# Mutating a nanobody against a Streptomyces GntR-type domain

The target was an HTH gntR-type domain-containing protein from Streptomyces.

Target sequence: MIEIDRDSITPMYVQLASALRERIRRGEIPVGRRIPSHYELEQETGGAVSRRTIKSAIEVLATEGIVQGVQGKGVFVIALPEHPPADPSEGDESAD

Starting nanobody, numbered sequentially along the chain: EVQLVESGGGLVQAGGSLRLSCVASGITIENDIMAWYRQPPGNERDWVATITTKFKHYADSVKGRFTVSRDNAKNTLYLQMNSLEPEDTATYYCWDLTNDIWGQGTLVTVSS

The two are predicted to dock like this:
């Protein structure tokens, strides 16, 4: 169940994107697997989000390179989210 | 009729390098989401790297040591593996996620 706070100043699509990003980071949806469909996400939020909100959340993740749509097959996890920015202590922090 | 065929595996000493190739036939991989996975002996298949038209991504365990690339003219996906460690020992598979096609694998053994 994904909890959406309709009274937050944080937009609902940002809240949904964050919830999905965390599920992916924790390994609940491995790389190579499909994320829940629009219908499934609607049910997981208890109907709190519209189709447009879901589309916007997915676009956030796609822009980050975490997911990508495959026509006729769904939206797939293609990479793990990068860790939150960390203090540079040594070495390279970016990856190719 | 549609195949991905990996090659380039073998025995290598720790600290060494190998380049794996994955040649596609029956499909064109230029715009596909392509990935490398590996299966260590007695373990499950683990994600290694993904390449799309926009992104290259790597598992934390291989970042900085492995590079994925493709040569569209040769319809071939590559994995350059540097600074190899015994923990990299596995059968390496390429995967066309877009078409859901796996290769048959190539064995990499890294000796200490």
């Amino acid at each position: 169940m994904i909890e959406i706070d309709r009274d937050s100043i944080t937009p609902m699509y940002v809240q949904l994107a964050s919830a999905l990003r965390e599920r992916i980071r924790r390994g609940e949806i491995p790389v190579g697997r499909r994320i829940p469909s629009h219908y499934e996400l609607e049910q997981e939020t208890g109907g709190a989000v519209s189709r447009r909100t879901i589309k916007s959340a997915i676009e956030v993740l796609a822009t980050e390179g975490i997911v990508q749509g495959v026509q006729g097959k769904g939206v797939f996890v293609i990479a793990l989210p990068e860790h939150p920015p960390a203090d540079p202590s040594e070495g390279d922090e970016s990856a190719d | 009729e549609v195949q991905l065929v990996e090659s380039g595996g073998g025995l290598v000493q720790a600290g060494g390098s190998l380049r794996l190739s994955c040649v596609a036939s029956g499909i064109t991989i230029e715009n596909d989401i392509m990935a490398w996975y590996r299966q260590p002996p007695g373990n499950e298949r683990d994600w290694v790297a993904t390449i799309t038209t926009k992104f290259k991504h790597y598992a934390d365990s291989v970042k900085g040591r492995f590079t994925v690339s493709r040569d569209n003219a040769k319809n071939t996906l590559y994995l350059q593996m540097n600074s190899l460690e015994p923990e990299d020992t596995a059968t390496y598979y390429c995967w066309d996620l877009t078409n859901d096609i796996w290769g048959q694998g190539t064995l990499v053994t890294v000796s200490s």

Every structure and outcome below was computed, and no binding was measured.

## Mutant 1: T50S, Y58F and T98N

With T50S, Y58F and T98N, the binder was predicted to bind far worse than the starting design, which remained the incumbent. In CDR2, T50 had hydrogen-bonded to the backbone of target I78 and packed against that residue, while Y58 had no steady contact. The backbone of T98, in CDR3, had hydrogen-bonded to target K73. The mutant had no reliable docked structure, and the mutations' effects could not be separated.

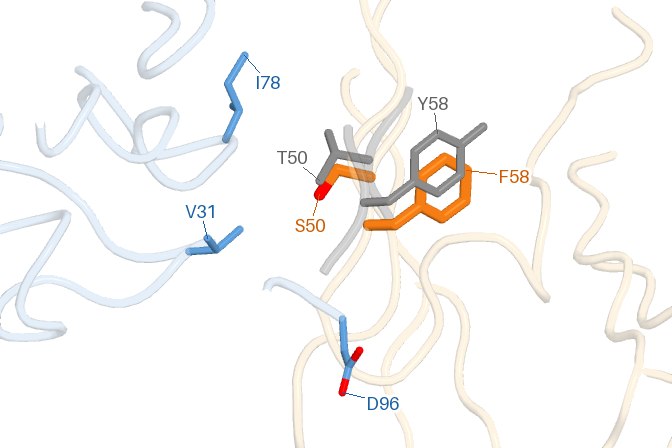
T50S and Y58F are shown with target V31, I78 and D96, with old side chains gray, new ones orange and target residues blue. In every panel, a dashed line is a polar contact in that particular model; the text counts only contacts that most of the models share.

## Mutant 2: H57Q, Y58F and T98W

Against the incumbent, H57Q, Y58F and T98W likely lost on binding by a wide margin. H57, in CDR2, had hydrogen-bonded to the target G65 backbone and packed against target G65 and A79. Glutamine removed its ring, and tryptophan added bulk where the binder met target K73. Either might have mattered, but no dependable placement emerged.

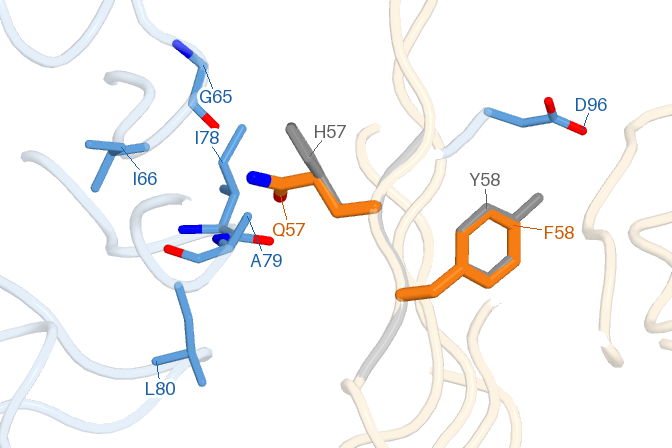
H57Q and Y58F, laid onto the earlier design's pose, are shown with target G65, I66, I78, A79, L80 and D96.

## Mutant 3: E30K, K56E and H57R

The mutant carrying E30K, K56E and H57R was predicted to bind much more strongly and became the incumbent. Binder positions 30 (CDR1) and 56 (CDR2) made no steady contact before or after. R57 still packed against target A79 but hydrogen-bonded to the backbone of target E64 instead of G65. A long, positive side chain may have suited this acidic neighborhood, although the two charge reversals could also have contributed.

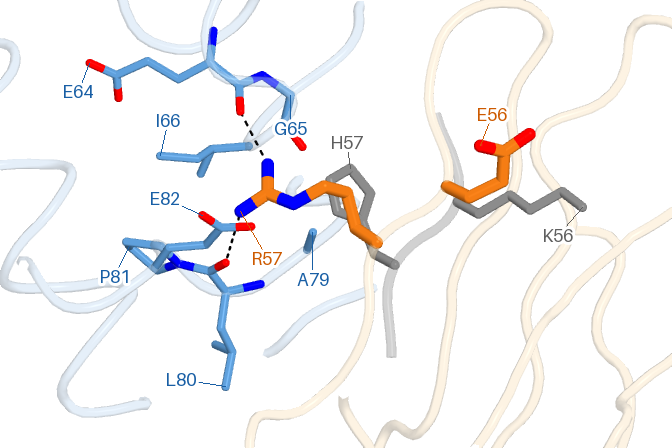
H57R and K56E are shown with target E64, G65, I66, A79, L80, P81 and E82.

## Mutant 4: N99Y

With N99Y, the modelled complex seemed much more loosely bound, and the mutation was dropped. Both asparagine and tyrosine at this CDR3 position only grazed target K73, so the contacts did not explain the loss.

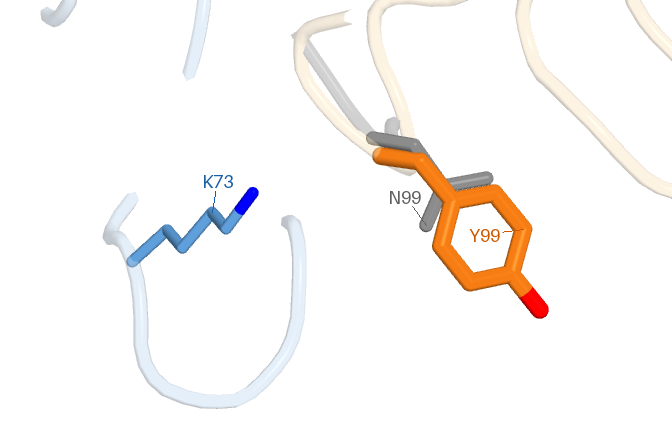
N99Y is shown with target K73.

## Mutant 5: R57M

With R57M in place, the binder was expected to bind far worse, so arginine stayed. Methionine preserved the packing against target A79 but lost the hydrogen bond to the target E64 backbone. Because methionine is long and flexible but uncharged, the result suggested that reach alone was insufficient without a polar or positive tip.

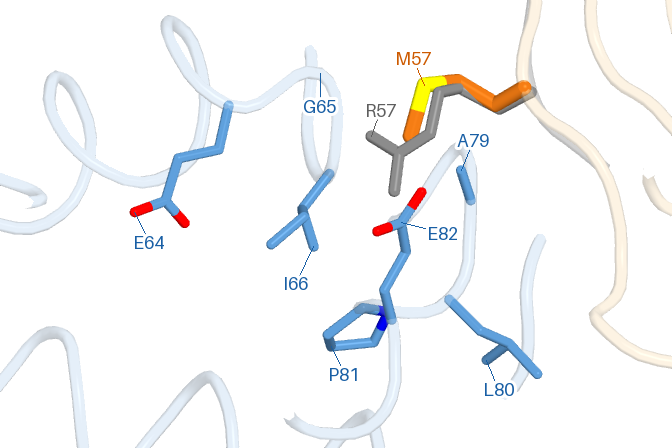
R57M is shown with target E64, G65, I66, A79, L80, P81 and E82.

## Mutant 6: I33V, L97Y and T98D

As for I33V, L97Y and T98D, the binder ended up with far weaker predicted binding and was set aside. I33, in CDR1, had rested against target Q68 and I78, and L97, in CDR3, against target G32 and F76. The mutations shrank the first, enlarged the second and placed a negative charge at binder position 98. The resulting arrangement was too uncertain to interpret.

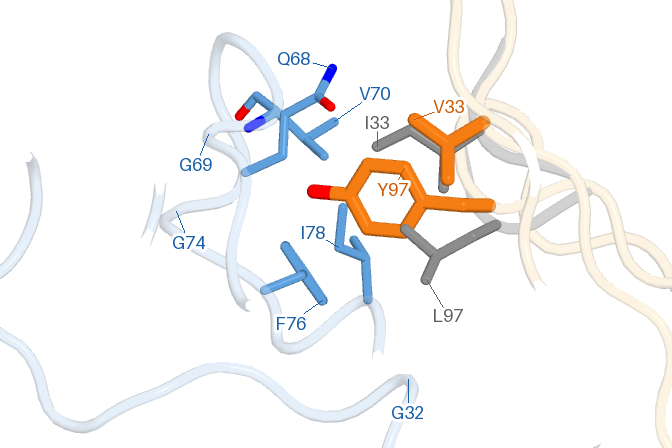
L97Y and I33V, laid onto the earlier design's pose, are shown with target G32, Q68, G69, V70, G74, F76 and I78.

## Mutant 7: I33L, F55L and R57S

Against the incumbent, I33L, F55L and R57S lost heavily on predicted binding. The mutations reshaped binder residue 33, removed the CDR2 ring that lay against target G65, and shortened the side chain that had reached target E64 and A79. The mutant could not be docked convincingly, and no single mutation could be blamed.

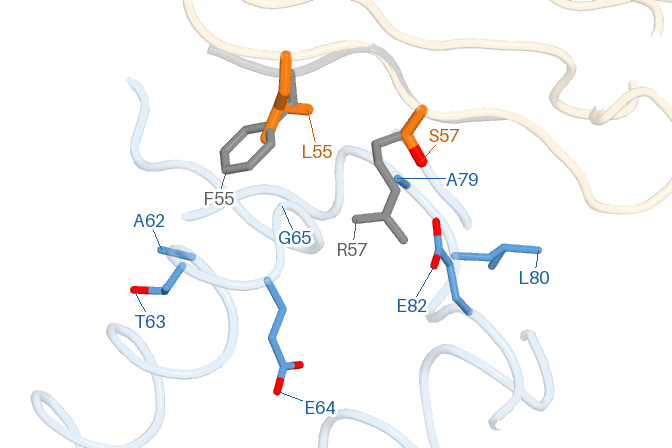
F55L and R57S, laid onto the earlier design's pose, are shown with target A62, T63, E64, G65, A79, L80 and E82.

## Mutant 8: L97W

The L97W mutant was computed to bind much more weakly and was discarded. Leucine had fitted against target G32 and F76, whereas tryptophan gave no trustworthy complex. The large indole ring probably exceeded the space available.

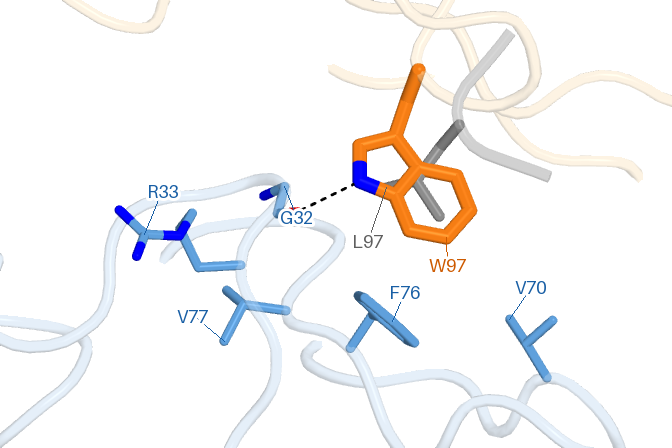
L97W is shown with target G32, R33, V70, F76 and V77.

## Mutant 9: L97T

With L97T, the modelled complex seemed more tightly bound, and this mutant became the incumbent. Threonine kept the contact with target G32 but gave up target F76. Binder I33 now packed against target V70 and F76 instead of Q68, binder T52 gained a hydrogen bond to target Q68, and binder F55 left target G65. The smaller side chain apparently let the interface resettle, with I33 covering the hydrophobic patch.

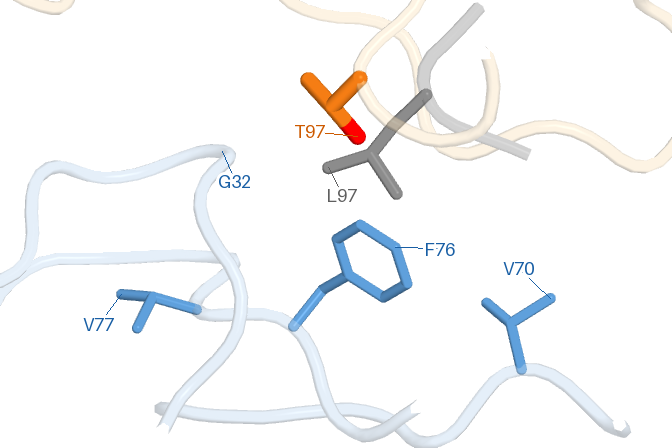
L97T is shown with target G32, V70, F76 and V77.

## Mutant 10: T50V

With T50V in place, predicted binding was far worse, and threonine was retained. Valine packed against target V31 and I78 but could not hydrogen-bond to the I78 backbone. Binder R57 also lost its hydrogen bond, which in this incumbent went to the target G65 backbone. Since valine and threonine are nearly the same shape, the missing hydroxyl was the likely cause.

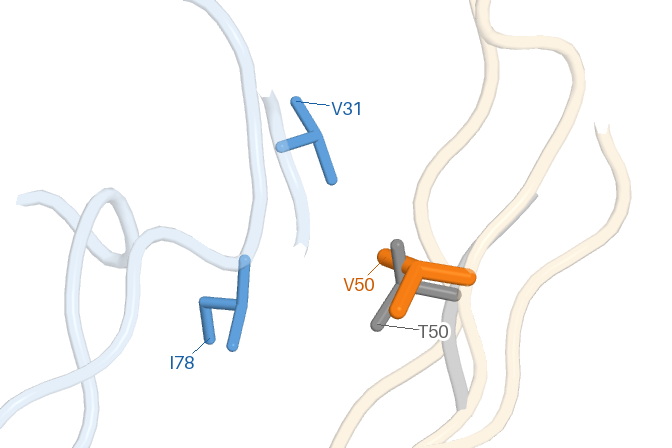
T50V is shown with target V31 and I78.

## Mutant 11: T98N

As for T98N, the binder was predicted to bind worse, leaving the incumbent unchanged. T98 had by now come to pack against target K73. N98 made a backbone hydrogen bond to that lysine instead, while binder N99 lost its own hydrogen bond to it. Packing by a compact, branched side chain may have been worth more than the new bond.

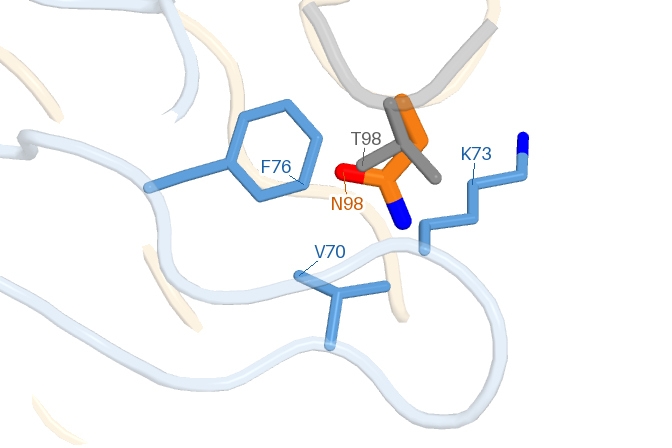
T98N is shown with target V70, K73 and F76.

## Mutant 12: F55Y, R57V and N99I

Against the incumbent, F55Y, R57V and N99I lost on predicted binding. Binder residue 55 only brushed target Q68 and I78 with either ring. V57 kept the contact with target A79 but not the hydrogen bond to target G65, and I99 could not hydrogen-bond to target K73. Losing these polar groups, including a positive charge, plausibly contributed.

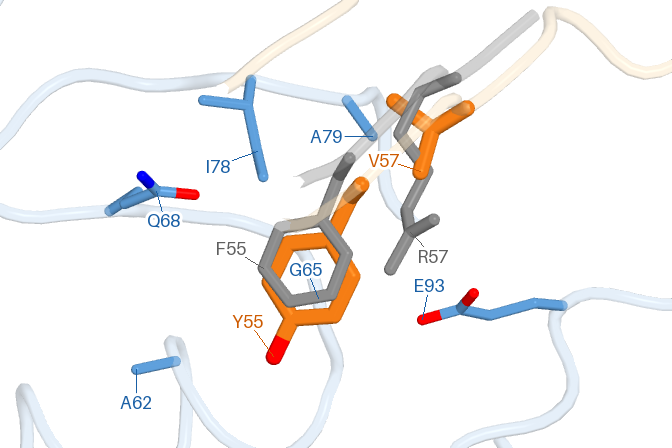
R57V and F55Y are shown with target A62, G65, Q68, I78, A79 and E93.

## Mutant 13: D100T

The D100T mutant was predicted to bind far more weakly and was not kept. D100, in CDR3, had formed a salt bridge with target R33, whereas neutral threonine only skimmed target K73. Binder I33 slipped from target V70 and F76 back to Q68, and binder T52 lost its hydrogen bond. Binder F55 returned to target G65 and framework Y37 bonded to the target G32 backbone, without making up the loss. The salt bridge seemed to have anchored the incumbent's arrangement.

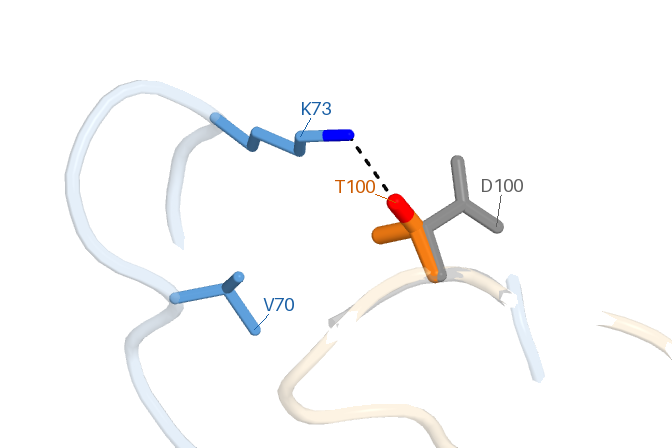
D100T, with the old binder laid onto the new pose, is shown with target V70 and K73.

## Mutant 14: K54E, R57K and T98V

With K54E, R57K and T98V, the modelled complex seemed more tightly bound, and all three were carried forward. In CDR2, E54 made less contact with target Q68 than lysine had. K57 lacked arginine's hydrogen bond but kept the charge and packed against target G65 and I78 as well as A79. V98 still rested on target K73, although binder N99 lost its hydrogen bond there. Neither bond was therefore indispensable. Broader packing at position 57 may have helped, but no mutation was isolated.

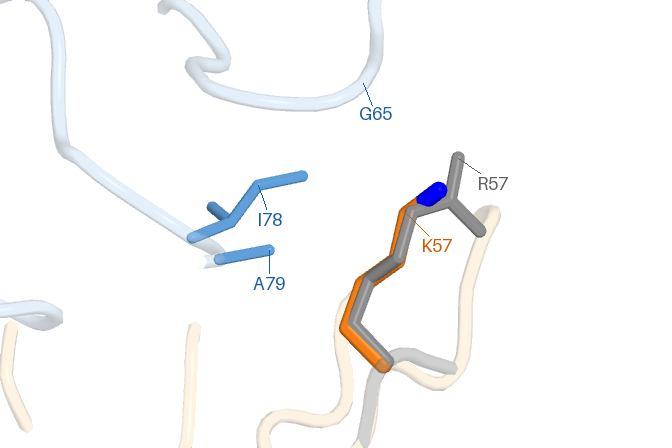
R57K is shown with target G65, I78 and A79.

## Mutant 15: T50Y

With T50Y in place, the binder was expected to bind far worse, and the incumbent stood. Threonine had lain close against target I78, bonded to its backbone, while tyrosine yielded no credible docking. Its ring was probably too large, and its hydroxyl too distant, to do the same job.

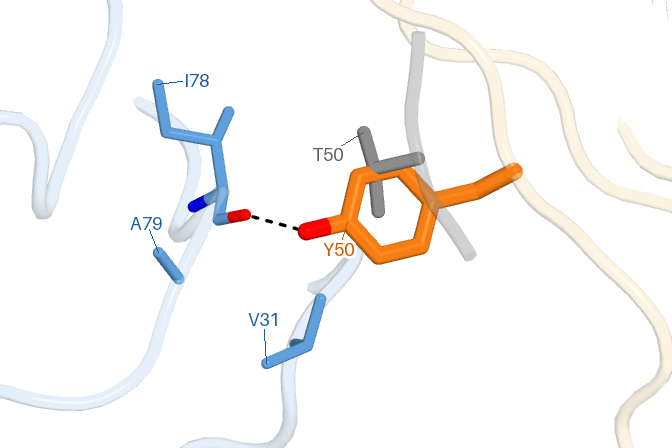
T50Y is shown with target V31, I78 and A79.

## Mutant 16: T97L

As for the reversion T97L, the binder ended up with weaker predicted binding, so threonine stayed. Residue 97 switched from target G32 to F76, binder I33 retreated from target V70 and F76 to Q68, and binder T52 lost its hydrogen bond. Binder F55 gained contacts with target E64 and G65. This near mirror image of mutant 9 supported the inference that leucine kept I33 off the hydrophobic patch.

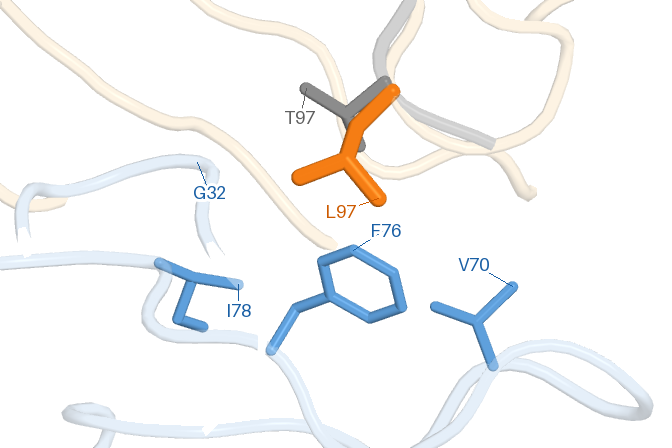
T97L, with the old binder laid onto the new pose, is shown with target G32, V70, F76 and I78.

## What the predictions favored

The best design was mutant 14, which differed from the start by E30K, K54E, K56E, H57K, L97T and T98V. It had a confidently modelled interface and was predicted to bind far better than the starting nanobody.

Final sequence: EVQLVESGGGLVQAGGSLRLSCVASGITIKNDIMAWYRQPPGNERDWVATITTEFEKYADSVKGRFTVSRDNAKNTLYLQMNSLEPEDTATYYCWDTVNDIWGQGTLVTVSS

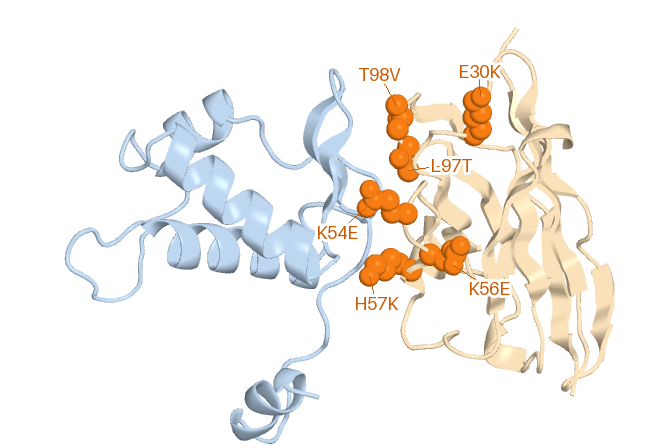
The whole final complex is shown with the target pale blue, the binder pale orange and the side chains that differ from the start as orange spheres.

The predictions favored hydrophobic cover for the target's strands, with binder I33 on target V70, F76 and I78, and a small residue such as threonine at binder position 97, against target G32. Binder T50 supplied a compact hydroxyl for the target I78 backbone, T52 hydrogen-bonded to target Q68, and a branched threonine or valine at binder position 98 lay against target K73.

Binder positions that were never mutated held the target's loops: Y37 bonded to the V31 backbone, W47 packed against V31, A79 and L80, W95 met G32 and R33, and K63 paired with E82.

Charge appeared to matter most at binder position 100, where aspartate paired with target R33, and position 57, where the better designs carried arginine or lysine beside target A79. The predictions argued against removing either charge, deleting the hydroxyl at position 50, or introducing bulky aromatic rings at binder positions 50, 97 and 99.